Mutations at a two-helix minibinder's interface with a HEPN domain-containing protein

The target is a HEPN domain-containing protein from Sulfolobaceae, and the sequence shown may be one domain of it. The binder is a minibinder of 75 residues. Nothing here was measured in a laboratory: the structures and the effects on binding are all computational predictions.

Target sequence: MQKGFYNLVLFNIEQSIQLNLKYLIFLLTGDFPKTHKISDLFKFIKTLNDPCHLYNFYENNKDFLTIIEFSYISSRYLPQTFSEEDAKKALKLGEEFDIVIEKCMKIMQKS

Starting binder sequence: SEEEEEEEEEEEEEEDEEELEELREELEEIVYVQDMLDKHPDEYDAKLFKKLKKKFDKLLKRLRKFYEKMEKRRQ

The starting design places two helices against the target, whose site is mostly helical. On the binder's helix 1, L20 rests on the target's F5, L27 on F11 and Q15, and V31 on F11. On the binder's helix 2, F56 and L63 sit among the target's N12, L19, F5 and L8, while Y67 lies against F5, K88 and L91. Charged pairs frame this greasy strip: the binder's E71 with the target's K88, and the binder's R74 with the target's E84. Each round below changes the parent, meaning the best design so far, and compares the result with it.

1. Problem: Does A46→K, on the binder's helix 2, hurt the binder's binding? Solution: Yes, it is predicted to hurt binding, and the parent stays as it was. In the parent, A46 is a small side chain resting against the target's F26. With K46 the model no longer offers a pose that can be relied on, so no new contacts can be read. A likely reason is that a long, charged side chain suits an aromatic neighbor less well than a small nonpolar one.

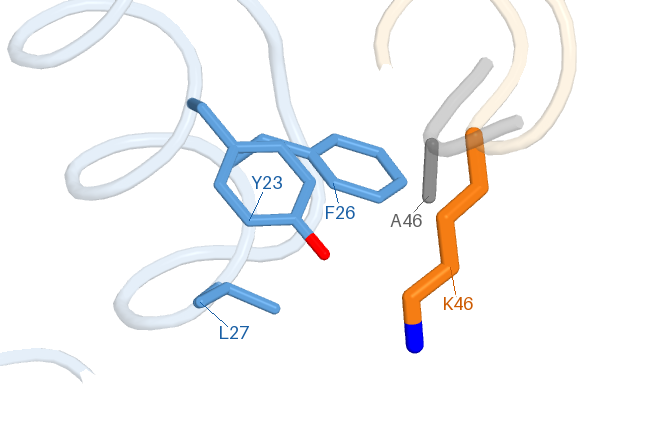
Close-up of A46→K with the target's Y23, F26 and L27; the old side chain is gray, the new one orange and the target's residues blue. In every panel, a dashed line is a polar contact in that particular model; only those that persist from model to model count as bonds in the text.

2. Problem: Which direction does binding move with D45→T/Y67→L, both on helix 2? Solution: Upward, by prediction, and the pair becomes the new parent. D45 only grazes the target's F32, whereas T45 settles against F26. Y67 touches the target's F5, K88 and L91; L67 keeps F5 and meets E84 instead. Elsewhere the binder's E13 gains M1, while D38 loses its hydrogen bond to H36 and Y44 loses F32. Removing an acid beside aromatic residues may help, but the two mutations came together and cannot be credited separately.

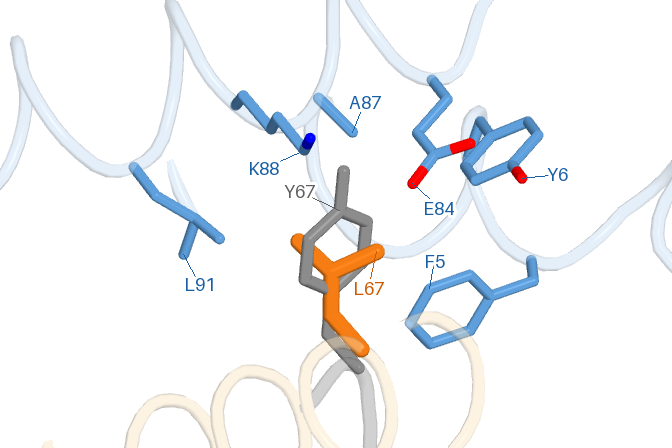
Close-up of Y67→L with the target's F5, Y6, E84, A87, K88 and L91.

3. Problem: I would appreciate it if you could let me know whether the L52→A/L60→Y substitution, on helix 2, tends to improve or spoil binding to the target. Solution: It is predicted to spoil it, badly, and the parent is kept. L52 lies against the target's L19, and L60 against I13 and L91. The modelled pose of the variant is too uncertain to show what replaces them. Probably the smaller alanine fills less of the greasy surface near L19; the share due to Y60 is unknown.

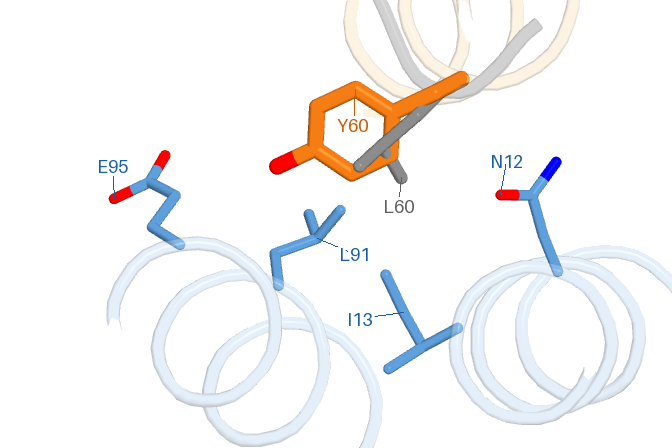
Close-up of L60→Y with the target's N12, I13, L91 and E95.

4. Problem: Does V31→K, on helix 1, hurt the binder's binding? Solution: Yes, it is predicted to hurt binding severely, so the parent stands. V31 sits against the target's F11 and Q15. Once lysine takes its place, the prediction yields no dependable pose. This is a single mutation, so the loss belongs to it, and the likely reason is a positive charge placed where a nonpolar side chain had met F11.

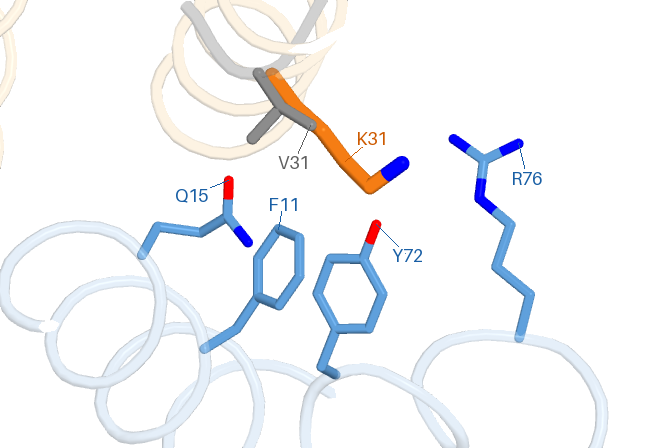
Close-up of V31→K with the target's F11, Q15, Y72 and R76.

5. Problem: Which direction does binding move with L20→D/R74→L, one mutation on each helix? Solution: Downward, and far, according to the prediction; the parent is unchanged. L20 rests on the target's F5, and R74 forms a salt bridge with the target's E84. The variant has no trustworthy pose to compare. The inference is that the pair swaps chemistry the wrong way round, putting a charge beside F5 and an uncharged side chain opposite E84, though the two effects cannot be told apart.

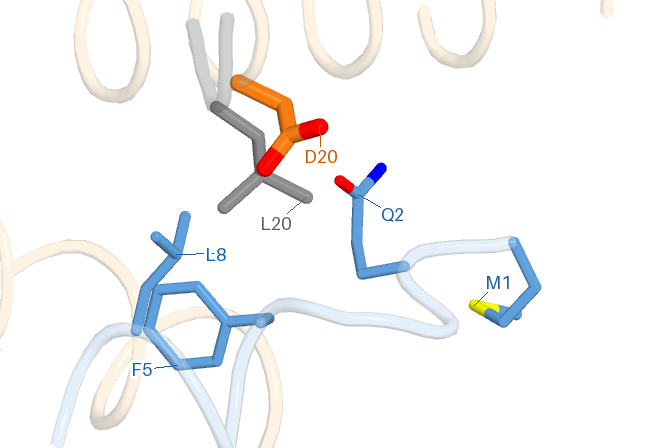
Close-up of L20→D with the target's M1, Q2, F5 and L8.

6. Problem: I would appreciate it if you could let me know whether the D38→Q/R64→N substitution, again split between the helices, tends to improve or spoil binding to the target. Solution: It is expected to spoil it by a wide margin, and the parent remains. D38 now pairs with the target's K22, and R64 with the target's E95. The new side chains are neutral, so neither can make a salt bridge, which plausibly explains the fall. No reliable pose shows what they do instead.

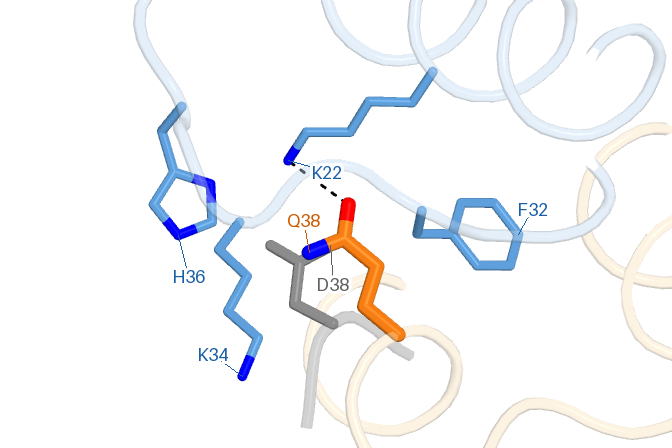
Close-up of D38→Q with the target's K22, F32, K34 and H36.

7. Problem: Does L23→Y/V31→F, on helix 1, hurt the binder's binding? Solution: Yes, it is predicted to hurt binding heavily, and the parent is retained. L23 has only a glancing contact with the target's L8, while V31 sits against F11 and Q15. The variant's pose is not dependable. Both new side chains are aromatic and larger than the old ones, so crowding is a possible cause, but the contacts do not settle it.

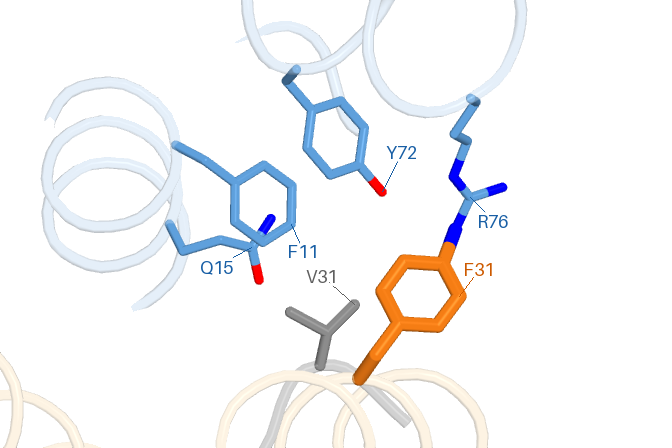
Close-up of V31→F with the target's F11, Q15, Y72 and R76.

8. Problem: Which direction does binding move with D16→A/L27→I/F49→Y, the first two on helix 1 and the last on helix 2? Solution: Downward, with a large predicted loss, so the parent carries on. D16 touches the target's M1, L27 nestles against L8, F11 and N12, and F49 reaches L19, K22, Y23, F26 and F32. The model gives no secure pose for the variant. These are modest changes in shape or polarity, and the contacts do not explain why the loss is so large.

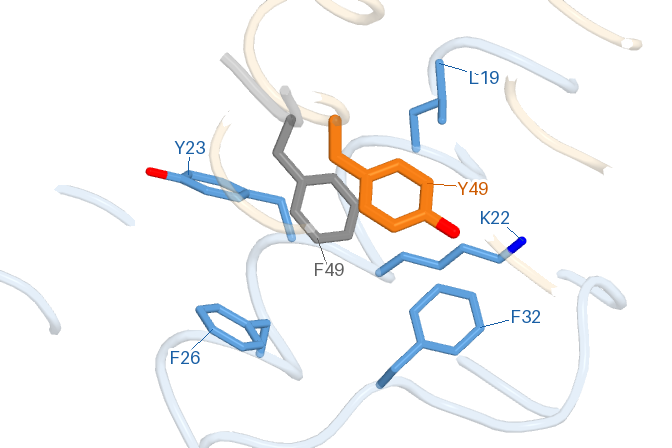
Close-up of F49→Y with the target's L19, K22, Y23, F26 and F32.

9. Problem: I would appreciate it if you could let me know whether the Q34→N/D38→N/R74→K substitution tends to improve or spoil binding to the target. Solution: It is predicted to spoil it, and the parent holds its place. Q34 hydrogen-bonds to the target's Q18 and leans on L19, D38 pairs with K22, and R74 pairs with E84. The variant's pose is unclear. K74 keeps its positive charge, but N38 loses its negative one, so a missing salt bridge to K22 may be part of the cause.

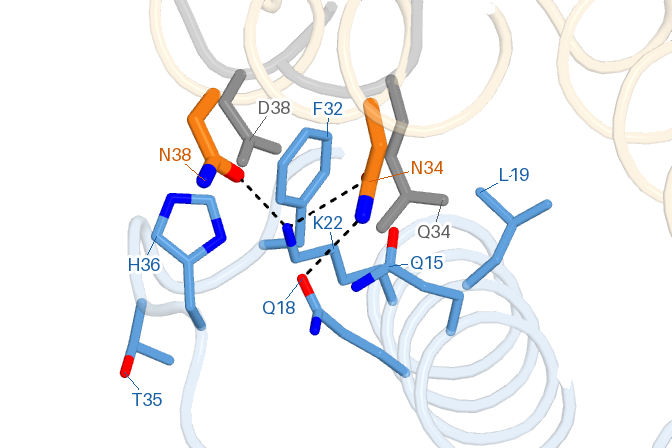
Close-up of Q34→N/D38→N with the target's Q15, Q18, L19, K22, F32, T35 and H36.

10. Problem: Does D38→E/F49→M/D57→K hurt the binder's binding? Solution: No, it is predicted to help, by a wide margin, and the trio becomes the new parent. E38 keeps the salt bridge with the target's K22 and adds contact with F32. M49 still touches L19, K22, Y23 and F32, though it gives up F26. D57 had faced a like charge, the target's D98; K57 pairs with E102 instead. Turning that repulsion into attraction is a plausible contributor, but the three gains cannot be separated.

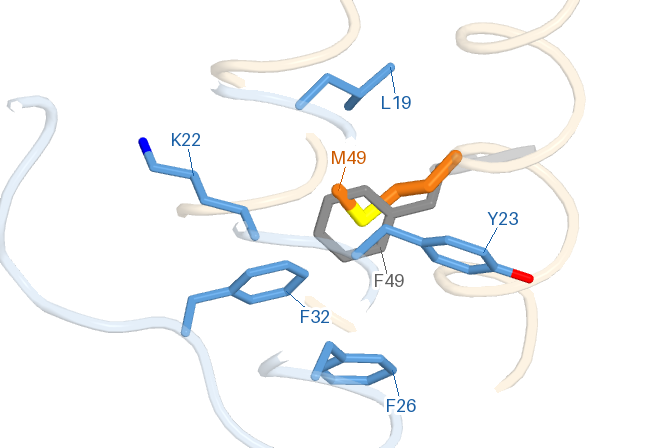
Close-up of F49→M with the target's L19, K22, Y23, F26 and F32.

11. Problem: Which direction does binding move with L23→Y/P41→R, the second in the loop between the helices? Solution: Downward, by prediction, and the parent stays. R41 looks busy: it touches the target's D31 and F32, forms a salt bridge with D31 and hydrogen-bonds to the backbone of F32. Y23, however, finds no lasting place on the target. The binder's L27 and L63 both lose L8, and T45 loses F32. The new polar contacts apparently do not make up for the lost nonpolar ones.

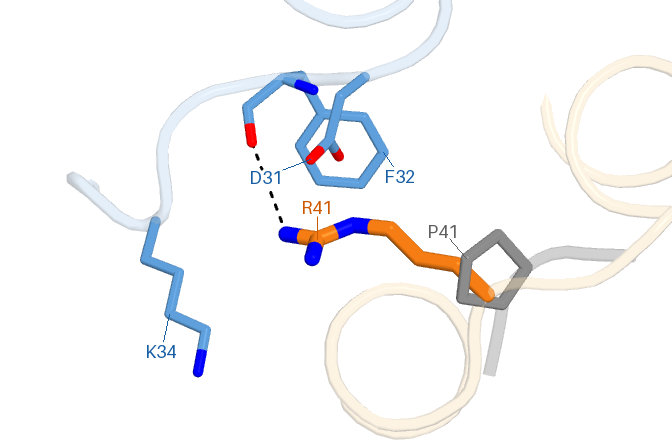
Close-up of P41→R with the target's D31, F32 and K34.

12. Problem: I would appreciate it if you could let me know whether the L20→K/E38→Q substitution, on helix 1, tends to improve or spoil binding to the target. Solution: It is predicted to spoil it severely, so the parent is kept. K20 still lies against the target's F5. Q38 keeps a hydrogen bond to K22 but loses the salt bridge and the contact with F32, and the binder's D16 lets go of M1. A neutral side chain is probably a weaker partner for K22, and a charge beside F5 may also cost something.

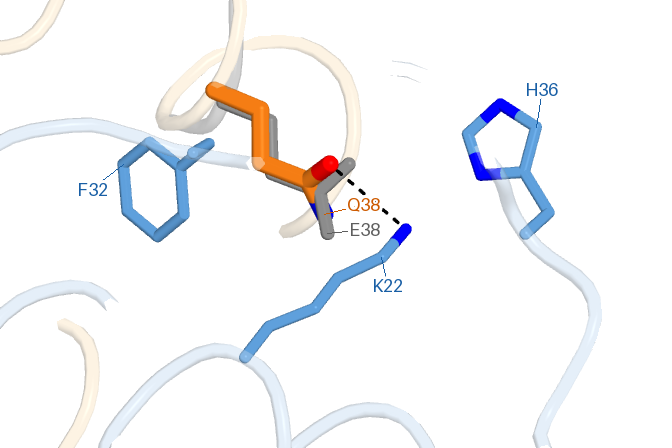
Close-up of E38→Q with the target's K22, F32 and H36.

13. Problem: Does Q34→T/F66→L/M70→V hurt the binder's binding? Solution: Yes, it is predicted to hurt binding, and the parent is unchanged. T34 only skims the target's L19, where Q34 rested firmly. L66 still meets F5, as F66 did. V70 has slight contact with Q2 and none with F5, both of which M70 covered. The smaller side chains at 34 and 70 probably reach less of the target, although the mutations were not tested apart.

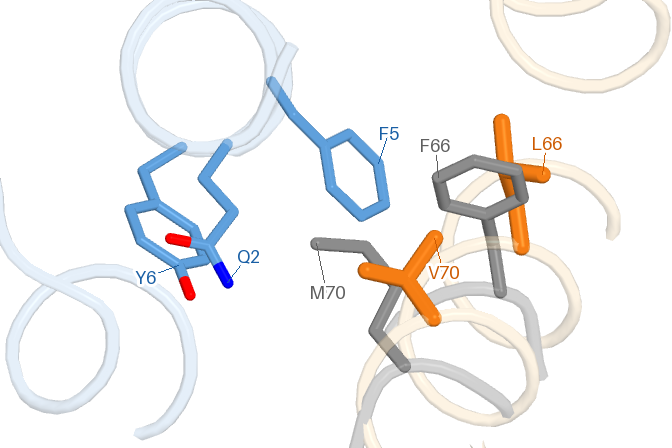
Close-up of F66→L/M70→V with the target's Q2, F5 and Y6.

14. Problem: Which direction does binding move with K53→I, on helix 2? Solution: Nowhere, by prediction; it stays flat, and the parent is retained. K53 touches the target's L19 and N20 and forms a salt bridge with E102. I53 keeps L19 and N20 and adds Y23, but it has no charge to offer E102. The binder's V31 also loses F11. Added nonpolar contact seems roughly to balance the lost salt bridge.

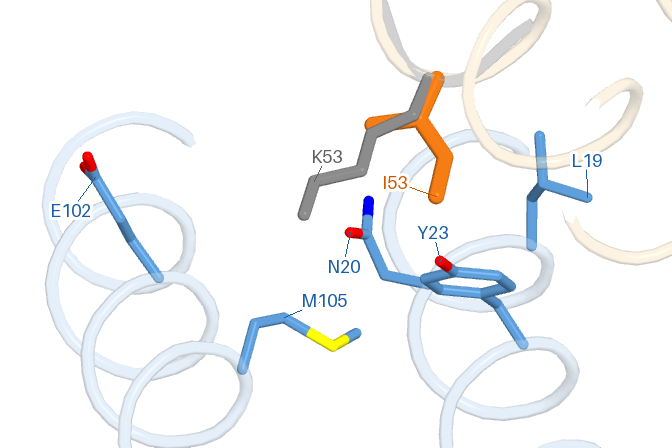
Close-up of K53→I with the target's L19, N20, Y23, E102 and M105.

15. Problem: I would appreciate it if you could let me know whether the K57→R/R64→K/F66→L substitution, on helix 2, tends to improve or spoil binding to the target. Solution: It is predicted to do neither, and the parent stands. R57 pairs with the target's D98 as well as E102, K64 keeps the salt bridge with E95 and touches L91, and L66 stays on F5. Each replacement preserves the charge or nonpolar character of the original, which fits a flat result.

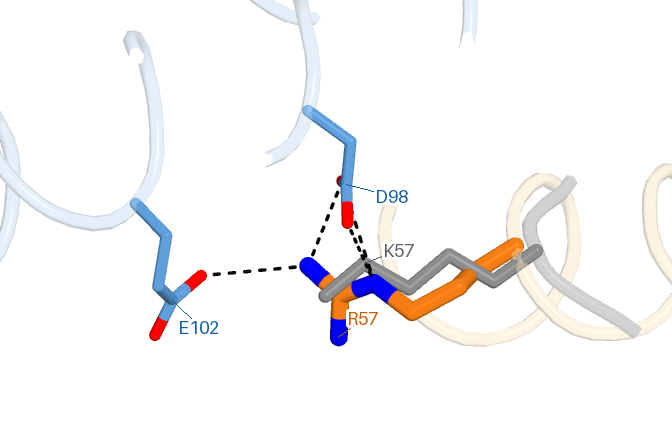
Close-up of K57→R with the target's D98 and E102.

16. Problem: Does A46→G/L67→F, on helix 2, hurt the binder's binding? Solution: Yes, it is predicted to hurt binding severely, and the parent remains. G46, with no side chain to speak of, merely brushes the target's Y23 and F26. F67 spreads over Y6, E84, A87, K88 and L91 but leaves F5, which L67 had touched. The binder's D16 and E17 also lose M1. The broader contact of F67 does not rescue the design, and the contacts alone do not explain so large a fall.

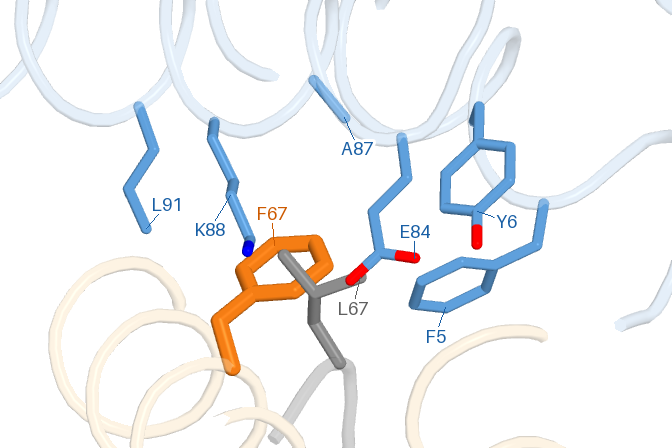
Close-up of L67→F with the target's F5, Y6, E84, A87, K88 and L91.

17. Problem: Which direction does binding move with V31→Y/L67→A, one mutation on each helix? Solution: Downward, with a large predicted loss, so the parent is kept. Y31 still touches the target's Q15 but no longer F11. A67 stays on F5 but loses E84. Nearby, the binder's L27 loses L8 and L59 loses N12. Less nonpolar contact probably contributes, since alanine is much smaller than leucine, but the pair cannot be divided.

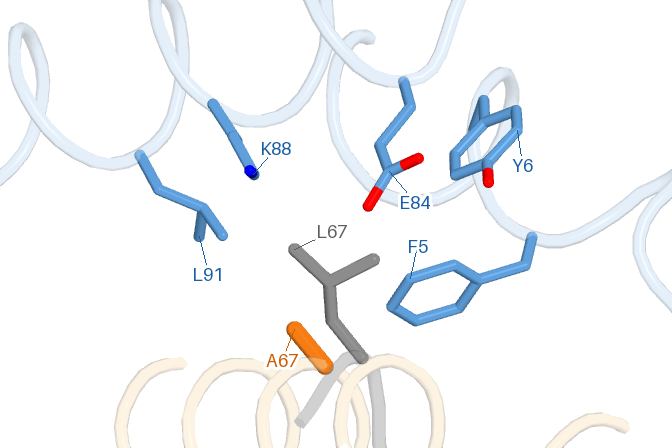
Close-up of L67→A with the target's F5, Y6, E84, K88 and L91.

18. Problem: I would appreciate it if you could let me know whether the K53→R substitution, on helix 2, tends to improve or spoil binding to the target. Solution: It is predicted to improve it, and R53 joins the new parent. R53 keeps everything K53 had, namely L19, N20 and the salt bridge with the target's E102, then adds Y23 and a hydrogen bond to N20. Some contacts elsewhere shift, with the binder's V31 losing F11. As a lone mutation it earns the credit, probably because arginine keeps the charge while offering more hydrogen bonding.

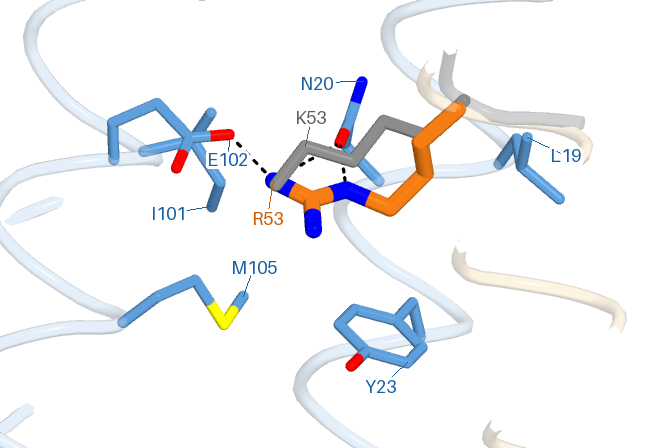
Close-up of K53→R with the target's L19, N20, Y23, I101, E102 and M105.

19. Problem: Does A46→S, on helix 2, hurt the binder's binding? Solution: No, binding is predicted to be essentially unchanged, and the parent stays. A46 rests on the target's F26, while S46 has only faint contact with Y23, F26 and L27. The binder's R53 gains M105, but M49 loses K22 and F66 loses M1. Serine is also small and uncharged, which may be why the position tolerates it.

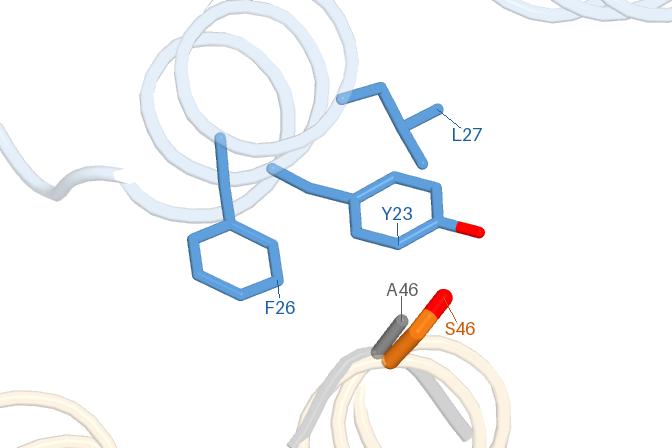
Close-up of A46→S with the target's Y23, F26 and L27.

The best design overall is therefore the parent from round 18, carrying D38→E, D45→T, F49→M, K53→R, D57→K and Y67→L. It is predicted to bind far better than the starting design, with a confidently modelled interface.

Final binder sequence: SEEEEEEEEEEEEEEDEEELEELREELEEIVYVQDMLEKHPDEYTAKLMKKLRKKFKKLLKRLRKFLEKMEKRRQ

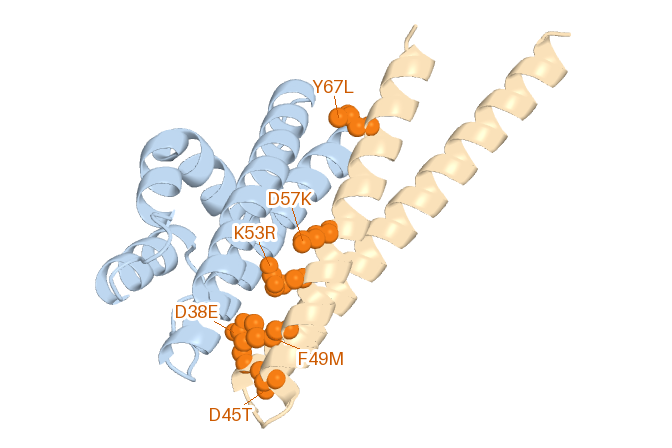
The whole final complex, with the target pale blue, the binder pale orange and the side chains that differ from the start as orange spheres.

What this target wants from a binder, as far as the predictions go, is a nonpolar strip edged with well-matched charges. Along the strip, the binder's L20, V31 and L67 face the target's F5, Q15 and their neighbors. The predictions favor keeping valine at 31: lysine alone is costly there, and phenylalanine and tyrosine appear only in losing combinations. Leucine is likewise favored at 20 over aspartate or lysine, and at 67 over phenylalanine or alanine, though those mutations always had company. Position 46, beside F26, favors a small side chain: alanine and serine are equivalent, while lysine is worse.

At the edges, charge matters. Position 38 favors an acid for the target's K22, with glutamate in the best design; every neutral replacement came in a losing combination. Positions 53 and 57 favor basic side chains near E102. Arginine is best at 53, though isoleucine matches lysine there, and lysine or arginine serves at 57. A basic residue at 64 suits E95, and arginine at 74 suits E84, with less certainty because neither was tested alone.

The predictions advise against charges facing F5 or F11, like charges facing each other, and judging a mutation by its new contacts alone. R41 and F67 both gained contacts in designs that were predicted to bind worse.